# Substitutions in a minibinder against a cupin type-1 domain-containing protein

The target is a bacterial cupin type-1 domain-containing protein.

Target sequence: MNQPLKISLNSQNSFKLKDLTMKLSESEAFFDGNTEVHFHFSDLYMVISGKATVIIGNKFTGGVEIEDGEIRNCKIENPVKYEIKKGDLLLIPAGFAHKVKTGRFKFMQFVIKIPYGEVI

Starting binder sequence: QKKKKEKQLEIIKKVVANIVYALLIFSEDGIFNDEEVRKAVKAAIKILSKQYNGQGVKITEKELEKLFKEAFEFILKKQ

All structures and effects on binding described here are computed predictions, not measurements.

## Round 1: F to Y at position 26

Binder F26, in the first helix, rests against target I48 and F110. Adding a hydroxyl to its ring is predicted to be tolerated, with no real change in rank, so the starting design remains the baseline.

Y26 keeps both contacts, adds target M46, and hydrogen-bonds to the backbone of target M46 and V47. Elsewhere, losses that include the salt bridge from binder E36 to target K86 may offset these gains.

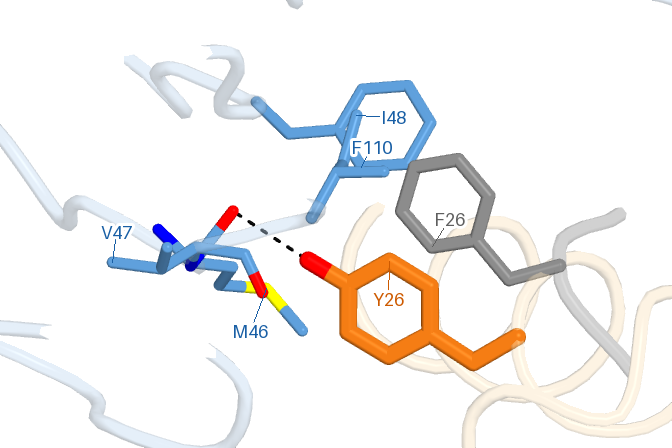
F to Y at position 26, with the old side chain in gray, the new one in orange, and target M46, V47, I48 and F110 in blue. Only one of the repeated predictions is pictured each time, with dashes for its possible hydrogen bonds; the text goes by what most predictions agree on, which may be fewer bonds.

## Round 2: L to F at position 76

L76 lies in the binder's third helix and has no lasting contact with the target. The variant ranks about level with the baseline and is not kept. F76 also finds no steady partner, which probably explains why the larger ring matters so little.

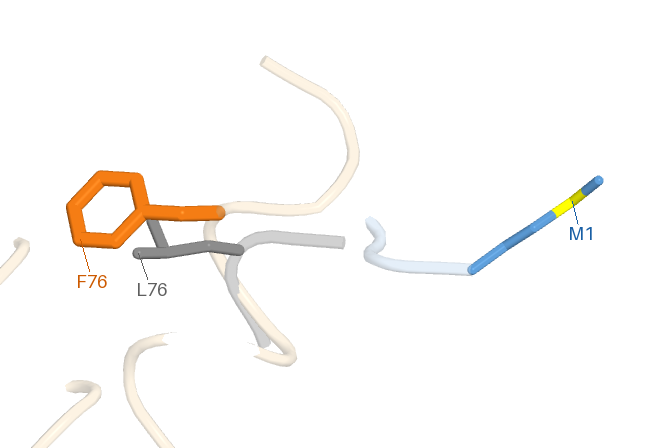
L to F at position 76, shown with target M1.

## Round 3: A to Y at position 22 and Q to V at position 51

Binder A22, in the first helix, touches target F110. Binder Q51, in the second, hydrogen-bonds to target S42 and leans on L91. Together the substitutions rank worse, and both are dropped.

The variant cannot be placed reliably on the target, so its contacts offer no explanation and neither substitution can be singled out.

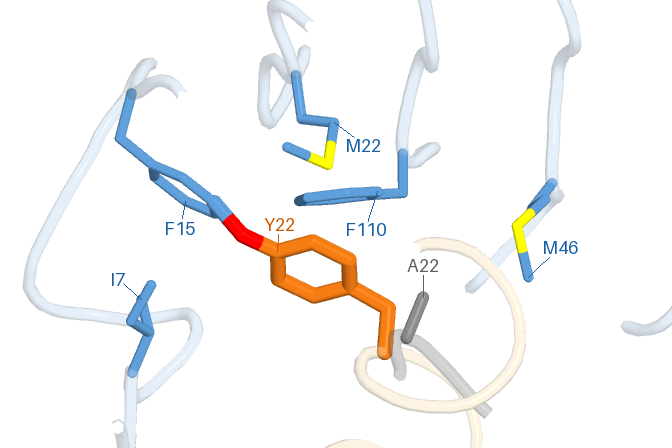
A to Y at position 22, with target I7, F15, M22, M46 and F110.

## Round 4: Q to E at position 51

An acid of similar shape replaces the amide of binder Q51, which contacts target S42 and L91. The substitution is predicted to be advantageous, and E51 enters the baseline.

E51 makes the same hydrogen bond and packing contact, while binder K14 gains a contact with target K18. A carboxylate may accept the serine's hydrogen bond more readily, but the contacts do not clearly explain the gain.

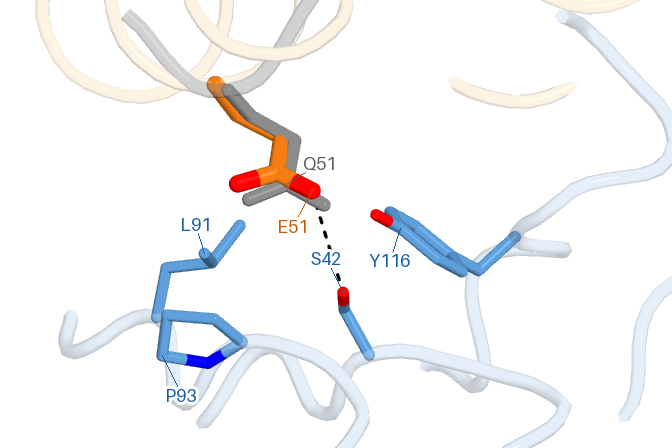
Q to E at position 51, with target S42, L91, P93 and Y116.

## Round 5: K to A at position 50

Binder K50, in the second helix, does not engage the target consistently. Trimming it leaves the rank essentially unchanged, and the baseline stands. A50 is equally uninvolved, suggesting that this side chain contributes little to the interface.

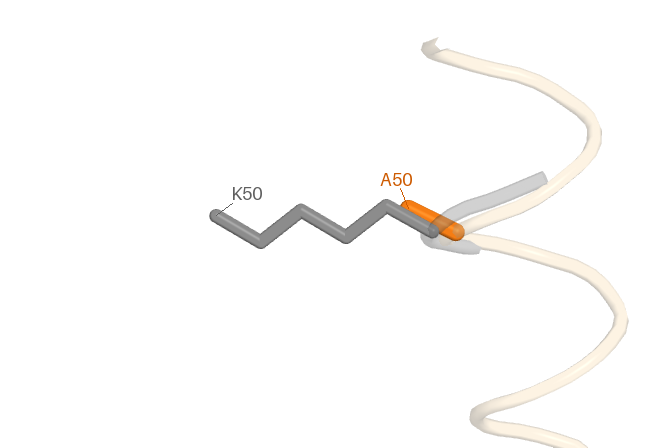
K to A at position 50, with no target residue near enough to be drawn.

## Round 6: V to M at position 15

In the first helix, binder V15 sits against target L20 and I114. Methionine ranks far worse and is discarded.

M15 keeps both partners and reaches target I112. However, binder I19 loses target L44 and I112, and binder A22 loses target M46. Despite some gains elsewhere, the longer side chain seems to disturb packing along the next turns of the helix.

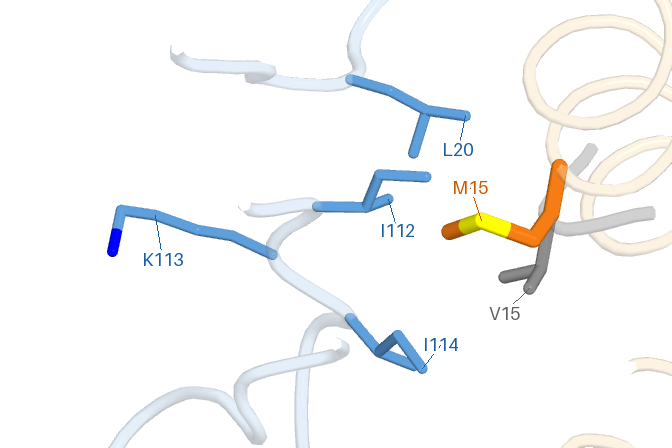
V to M at position 15, beside target L20, I112, K113 and I114.

## Round 7: V to F at position 15 and Y to H at position 21

Both sites are in the binder's first helix, where V15 touches target L20 and I114, and Y21 touches target L17. The pair is predicted to be very damaging, so the baseline is unchanged.

F15 adds target P115, while H21 trades target L17 for N2. Binder I19 and A22 lose the same contacts as in round 6. This again suggests crowding at position 15, although the histidine may also contribute.

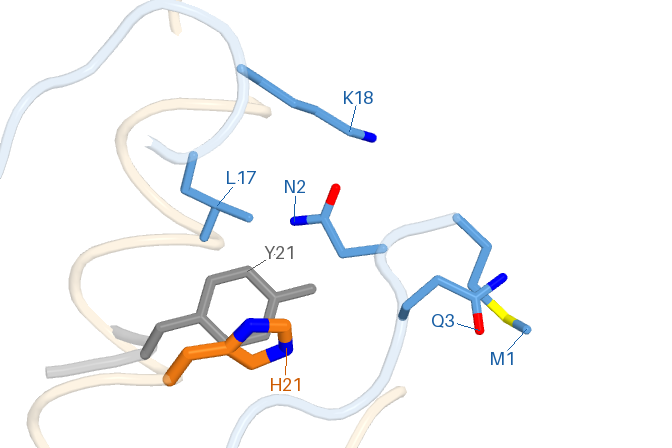
Y to H at position 21, with target M1, N2, Q3, L17 and K18.

## Round 8: Q to T at position 55

Binder Q55, late in the second helix, lies against target Y116. With threonine here, the design ranks far worse and is set aside.

No dependable bound arrangement emerges, so contacts cannot account for the result. One possibility is that a short, β-branched residue suits neither the helix nor the reach to target Y116.

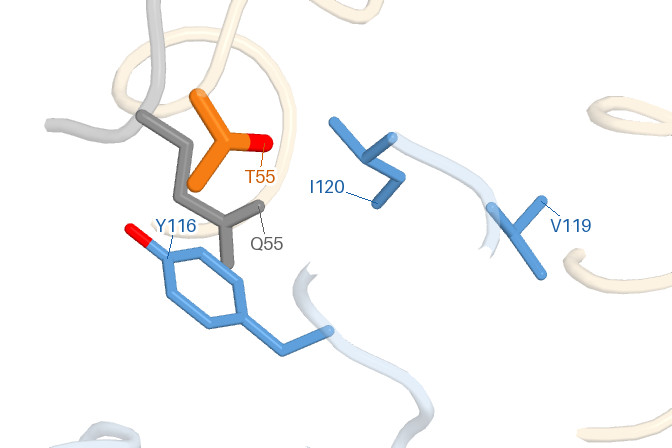
Q to T at position 55, with target Y116, V119 and I120.

## Round 9: E to L at position 51

Binder E51 hydrogen-bonds to target S42 and touches L91. Leucine ranks better and is carried forward.

L51 gives up the hydrogen bond but packs against both target L91 and I114, and binder K78 picks up target M1. Covering these nonpolar strand residues is probably worth more than the polar bond to the serine.

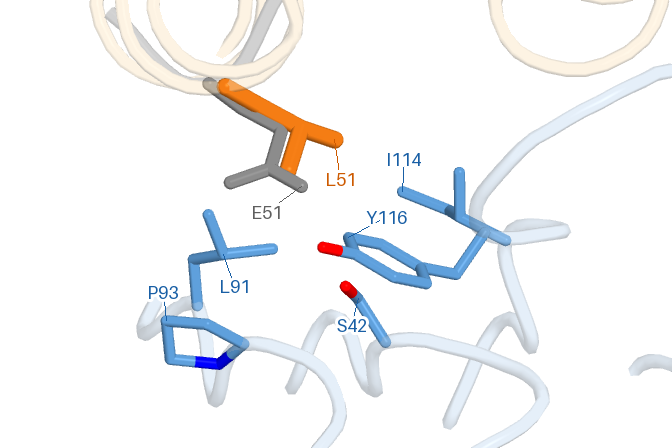
E to L at position 51, among target S42, L91, P93, I114 and Y116.

## Round 10: K to R at position 7 and N to M at position 18

In the first helix, binder K7 touches target V119. Binder N18 hydrogen-bonds to the backbone of target L17 and nestles among L17, L20, M22 and I112. The combination is predicted to be damaging and is not adopted.

R7 has no stable partner. M18 touches target L20, T21 and I112, but its side chain cannot donate the hydrogen bond. That loss is a plausible cause, though the two substitutions are not separated.

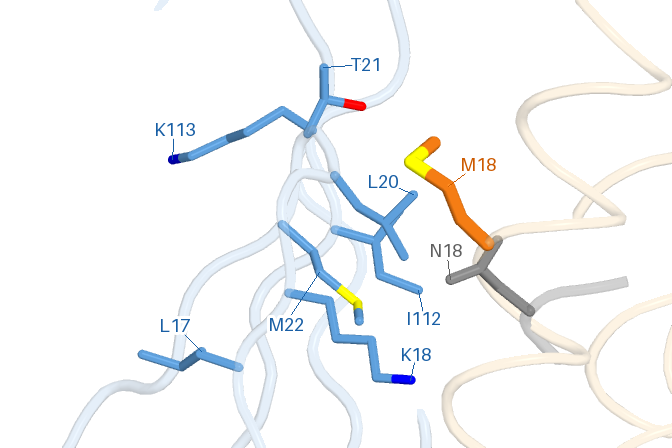
N to M at position 18, with target L17, K18, L20, T21, M22, I112 and K113.

## Round 11: V to I at position 57

Binder V57 is a loop residue without a persistent target contact. Isoleucine is predicted to be tolerated but neutral, so valine stays. I57 reaches target I120 while binder K78 loses target M1, and these peripheral changes appear to count for little overall.

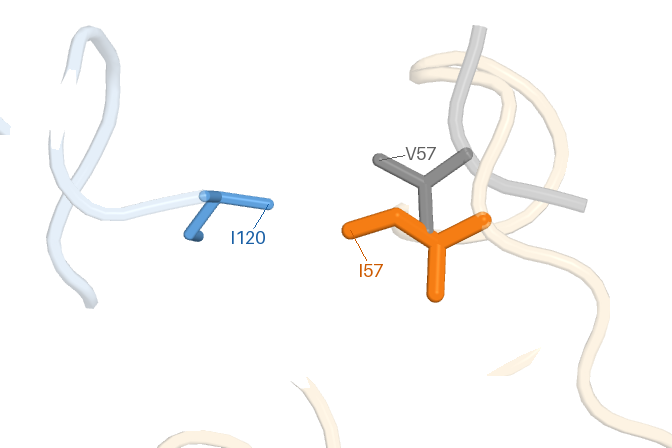
V to I at position 57, next to target I120.

## Round 12: A to G at position 44 and Q to I at position 55

In the second helix, binder A44 only grazes target L89, and binder Q55 rests on target Y116. This variant ranks far worse, and neither substitution is retained.

G44 has no steady contact, while I55 keeps target Y116 and adds I120. Binder N18 also loses target I112. Both new residues favor helices less than those they replace, so a less stable helix is possible, but their separate effects are unknown.

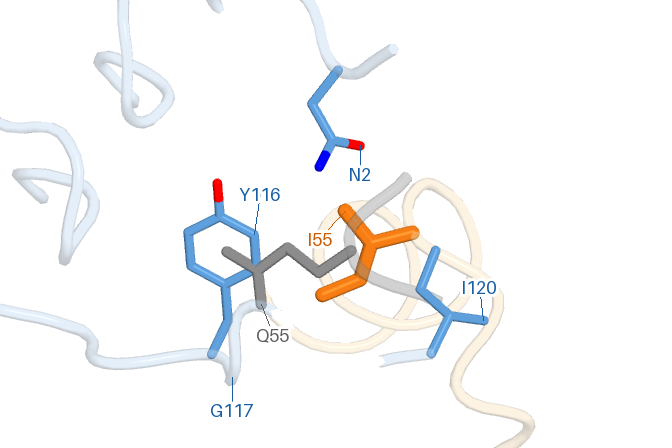
Q to I at position 55, with target N2, Y116, G117 and I120.

## Round 13: I to E at position 47

From the second helix, binder I47 covers target L44, L89 and L91. Glutamate is predicted to be severely damaging, and the baseline keeps isoleucine.

E47 holds on to target L91 alone. The likely cost is both lost hydrophobic packing and a charge placed against leucines, which cannot replace its interactions with water.

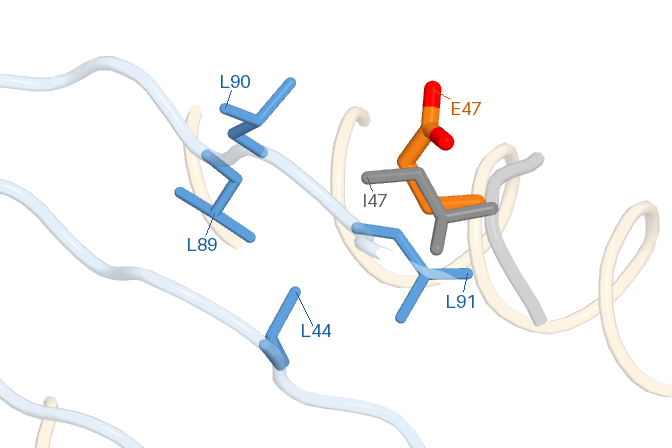
I to E at position 47, with target L44, L89, L90 and L91.

## Round 14: A to Y at position 22

The methyl group of binder A22 fits against target M46 and F110 in the current baseline. Tried alone, tyrosine ranks far worse and is rejected.

Y22 touches target I7, F15, M22 and F110 but not M46, and binder N18 loses target I112. The ring probably needs more room than the site offers and shifts the helix, despite having more neighbors.

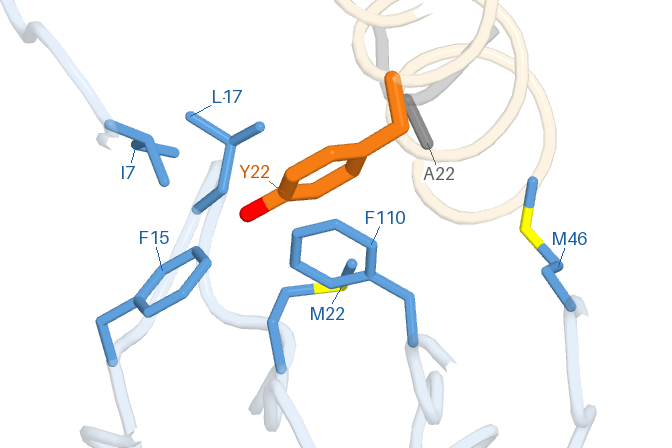
A to Y at position 22, among target I7, F15, L17, M22, M46 and F110.

## Round 15: N to W at position 18 and Q to I at position 55

Binder N18 bonds to the backbone of target L17 amid nonpolar side chains, and binder Q55 touches target Y116. Replacing both is predicted to be strongly damaging, and the baseline holds.

W18 contacts only target L20, while I55 touches target Y116 and V119. The salt bridge from binder K14 to target D19 also disappears. As in round 10, losing the asparagine's hydrogen bond may matter, but position 55 could share the blame.

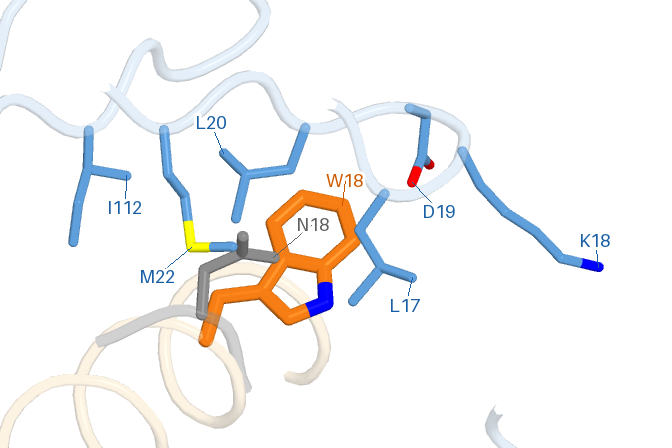
N to W at position 18, with target L17, K18, D19, L20, M22 and I112.

## Round 16: I to V at position 19 and V to T at position 41

Binder I19, in the first helix, meets target L44 and I112, whereas binder V41, in the second, has no regular target partner. The pair ranks far better, and both join the baseline.

V19 touches only target I112, and T41 remains unengaged. Binder Q8 now contacts target V119 and I120 and hydrogen-bonds to the V119 backbone. A smaller residue at position 19 may let the helix settle against the target's C-terminal tail, but neither substitution can be credited alone.

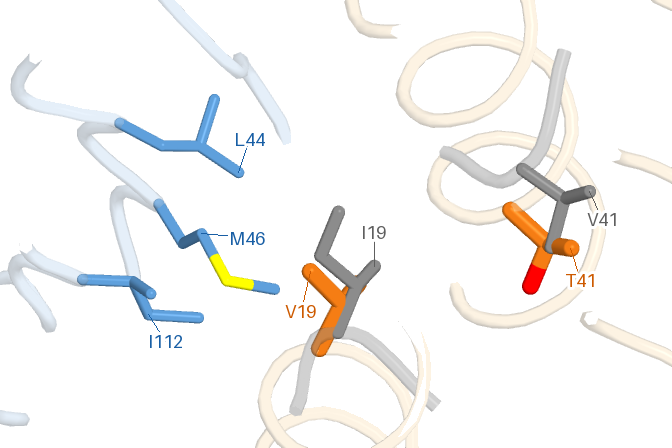
I to V at position 19 and V to T at position 41, with target L44, M46 and I112.

## Round 17: A to K at position 17

Binder A17, in the first helix, lies against target K18. Lysine is predicted to be highly damaging, so alanine remains.

K17 loses that contact and merely brushes target N2. A long, positive side chain beside the target's lysine may suffer from repulsion, crowding or both.

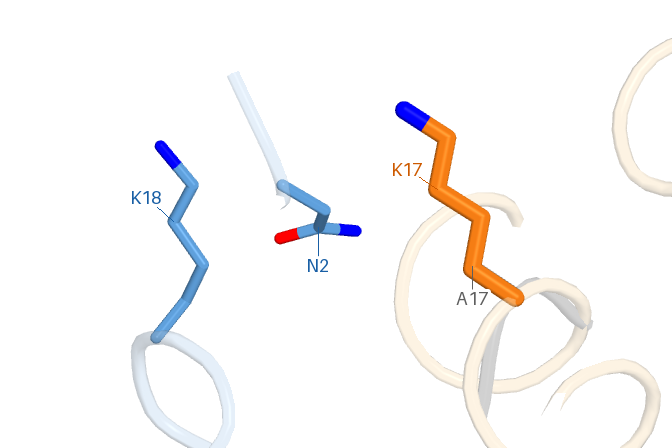
A to K at position 17, with target N2 and K18.

## Round 18: L to E at position 51

Binder L51, which contacts target L91 and I114, returns to glutamate. The design ranks far worse, and leucine is retained.

E51 recovers the hydrogen bond to target S42 but loses I114. Binder I11 and I12 also lose target V119 and I120, respectively. Together with round 9, this suggests that nonpolar packing outweighs the hydrogen bond here.

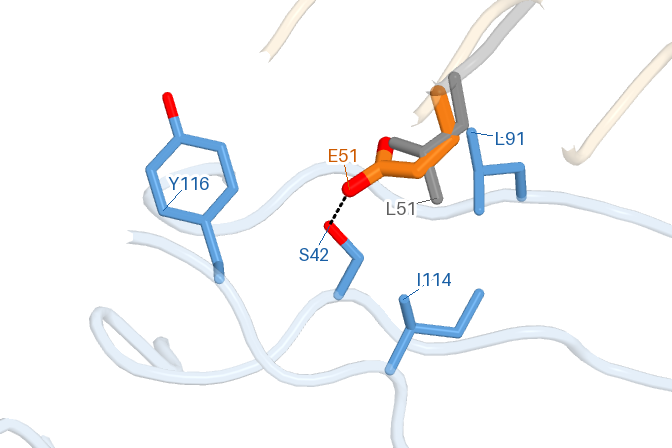
L to E at position 51, with target S42, L91, I114 and Y116.

## The final design

The best design comes from round 16 and ranks far better than the start, with a confidently predicted interface. It carries I to V at position 19, V to T at position 41 and Q to L at position 51.

Final binder sequence: QKKKKEKQLEIIKKVVANVVYALLIFSEDGIFNDEEVRKATKAAIKILSKLYNGQGVKITEKELEKLFKEAFEFILKKQ

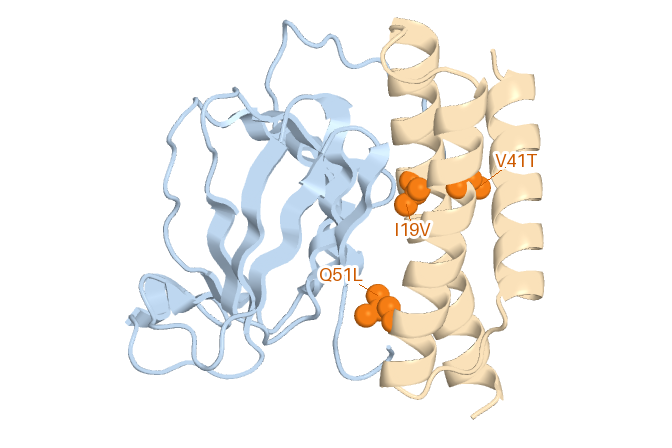
The whole final complex, with the target in pale blue, the binder in pale orange and the side chains that differ from the start as orange spheres.

## What this target wants from a binder

The predictions favor closely fitted nonpolar side chains over the target's hydrophobic strands. On the binder's first helix, that means compact residues: V15 against target L20 and I114, A22 against target M46 and F110, and V19, favored together with T41, against target I112. Position 26 accepts F or Y. On the second helix, aliphatic I47 and L51 are preferred over target L44, L89, L91 and I114.

Specific polar residues complete the modelled interface. Binder N18, Q8 and Q55 hydrogen-bond to the target backbone at L17, V119 and I120, respectively, while binder K14 and E36 form salt bridges with target D19 and K86.

The predictions disfavor added bulk at binder positions 15 and 22, lysine at 17, threonine at 55, and glutamate in place of I47 or L51. N18 and A44 also appear worth keeping, though that evidence comes only from paired substitutions. Extra contacts from a larger side chain are not expected to help when they cost its neighbors their fit.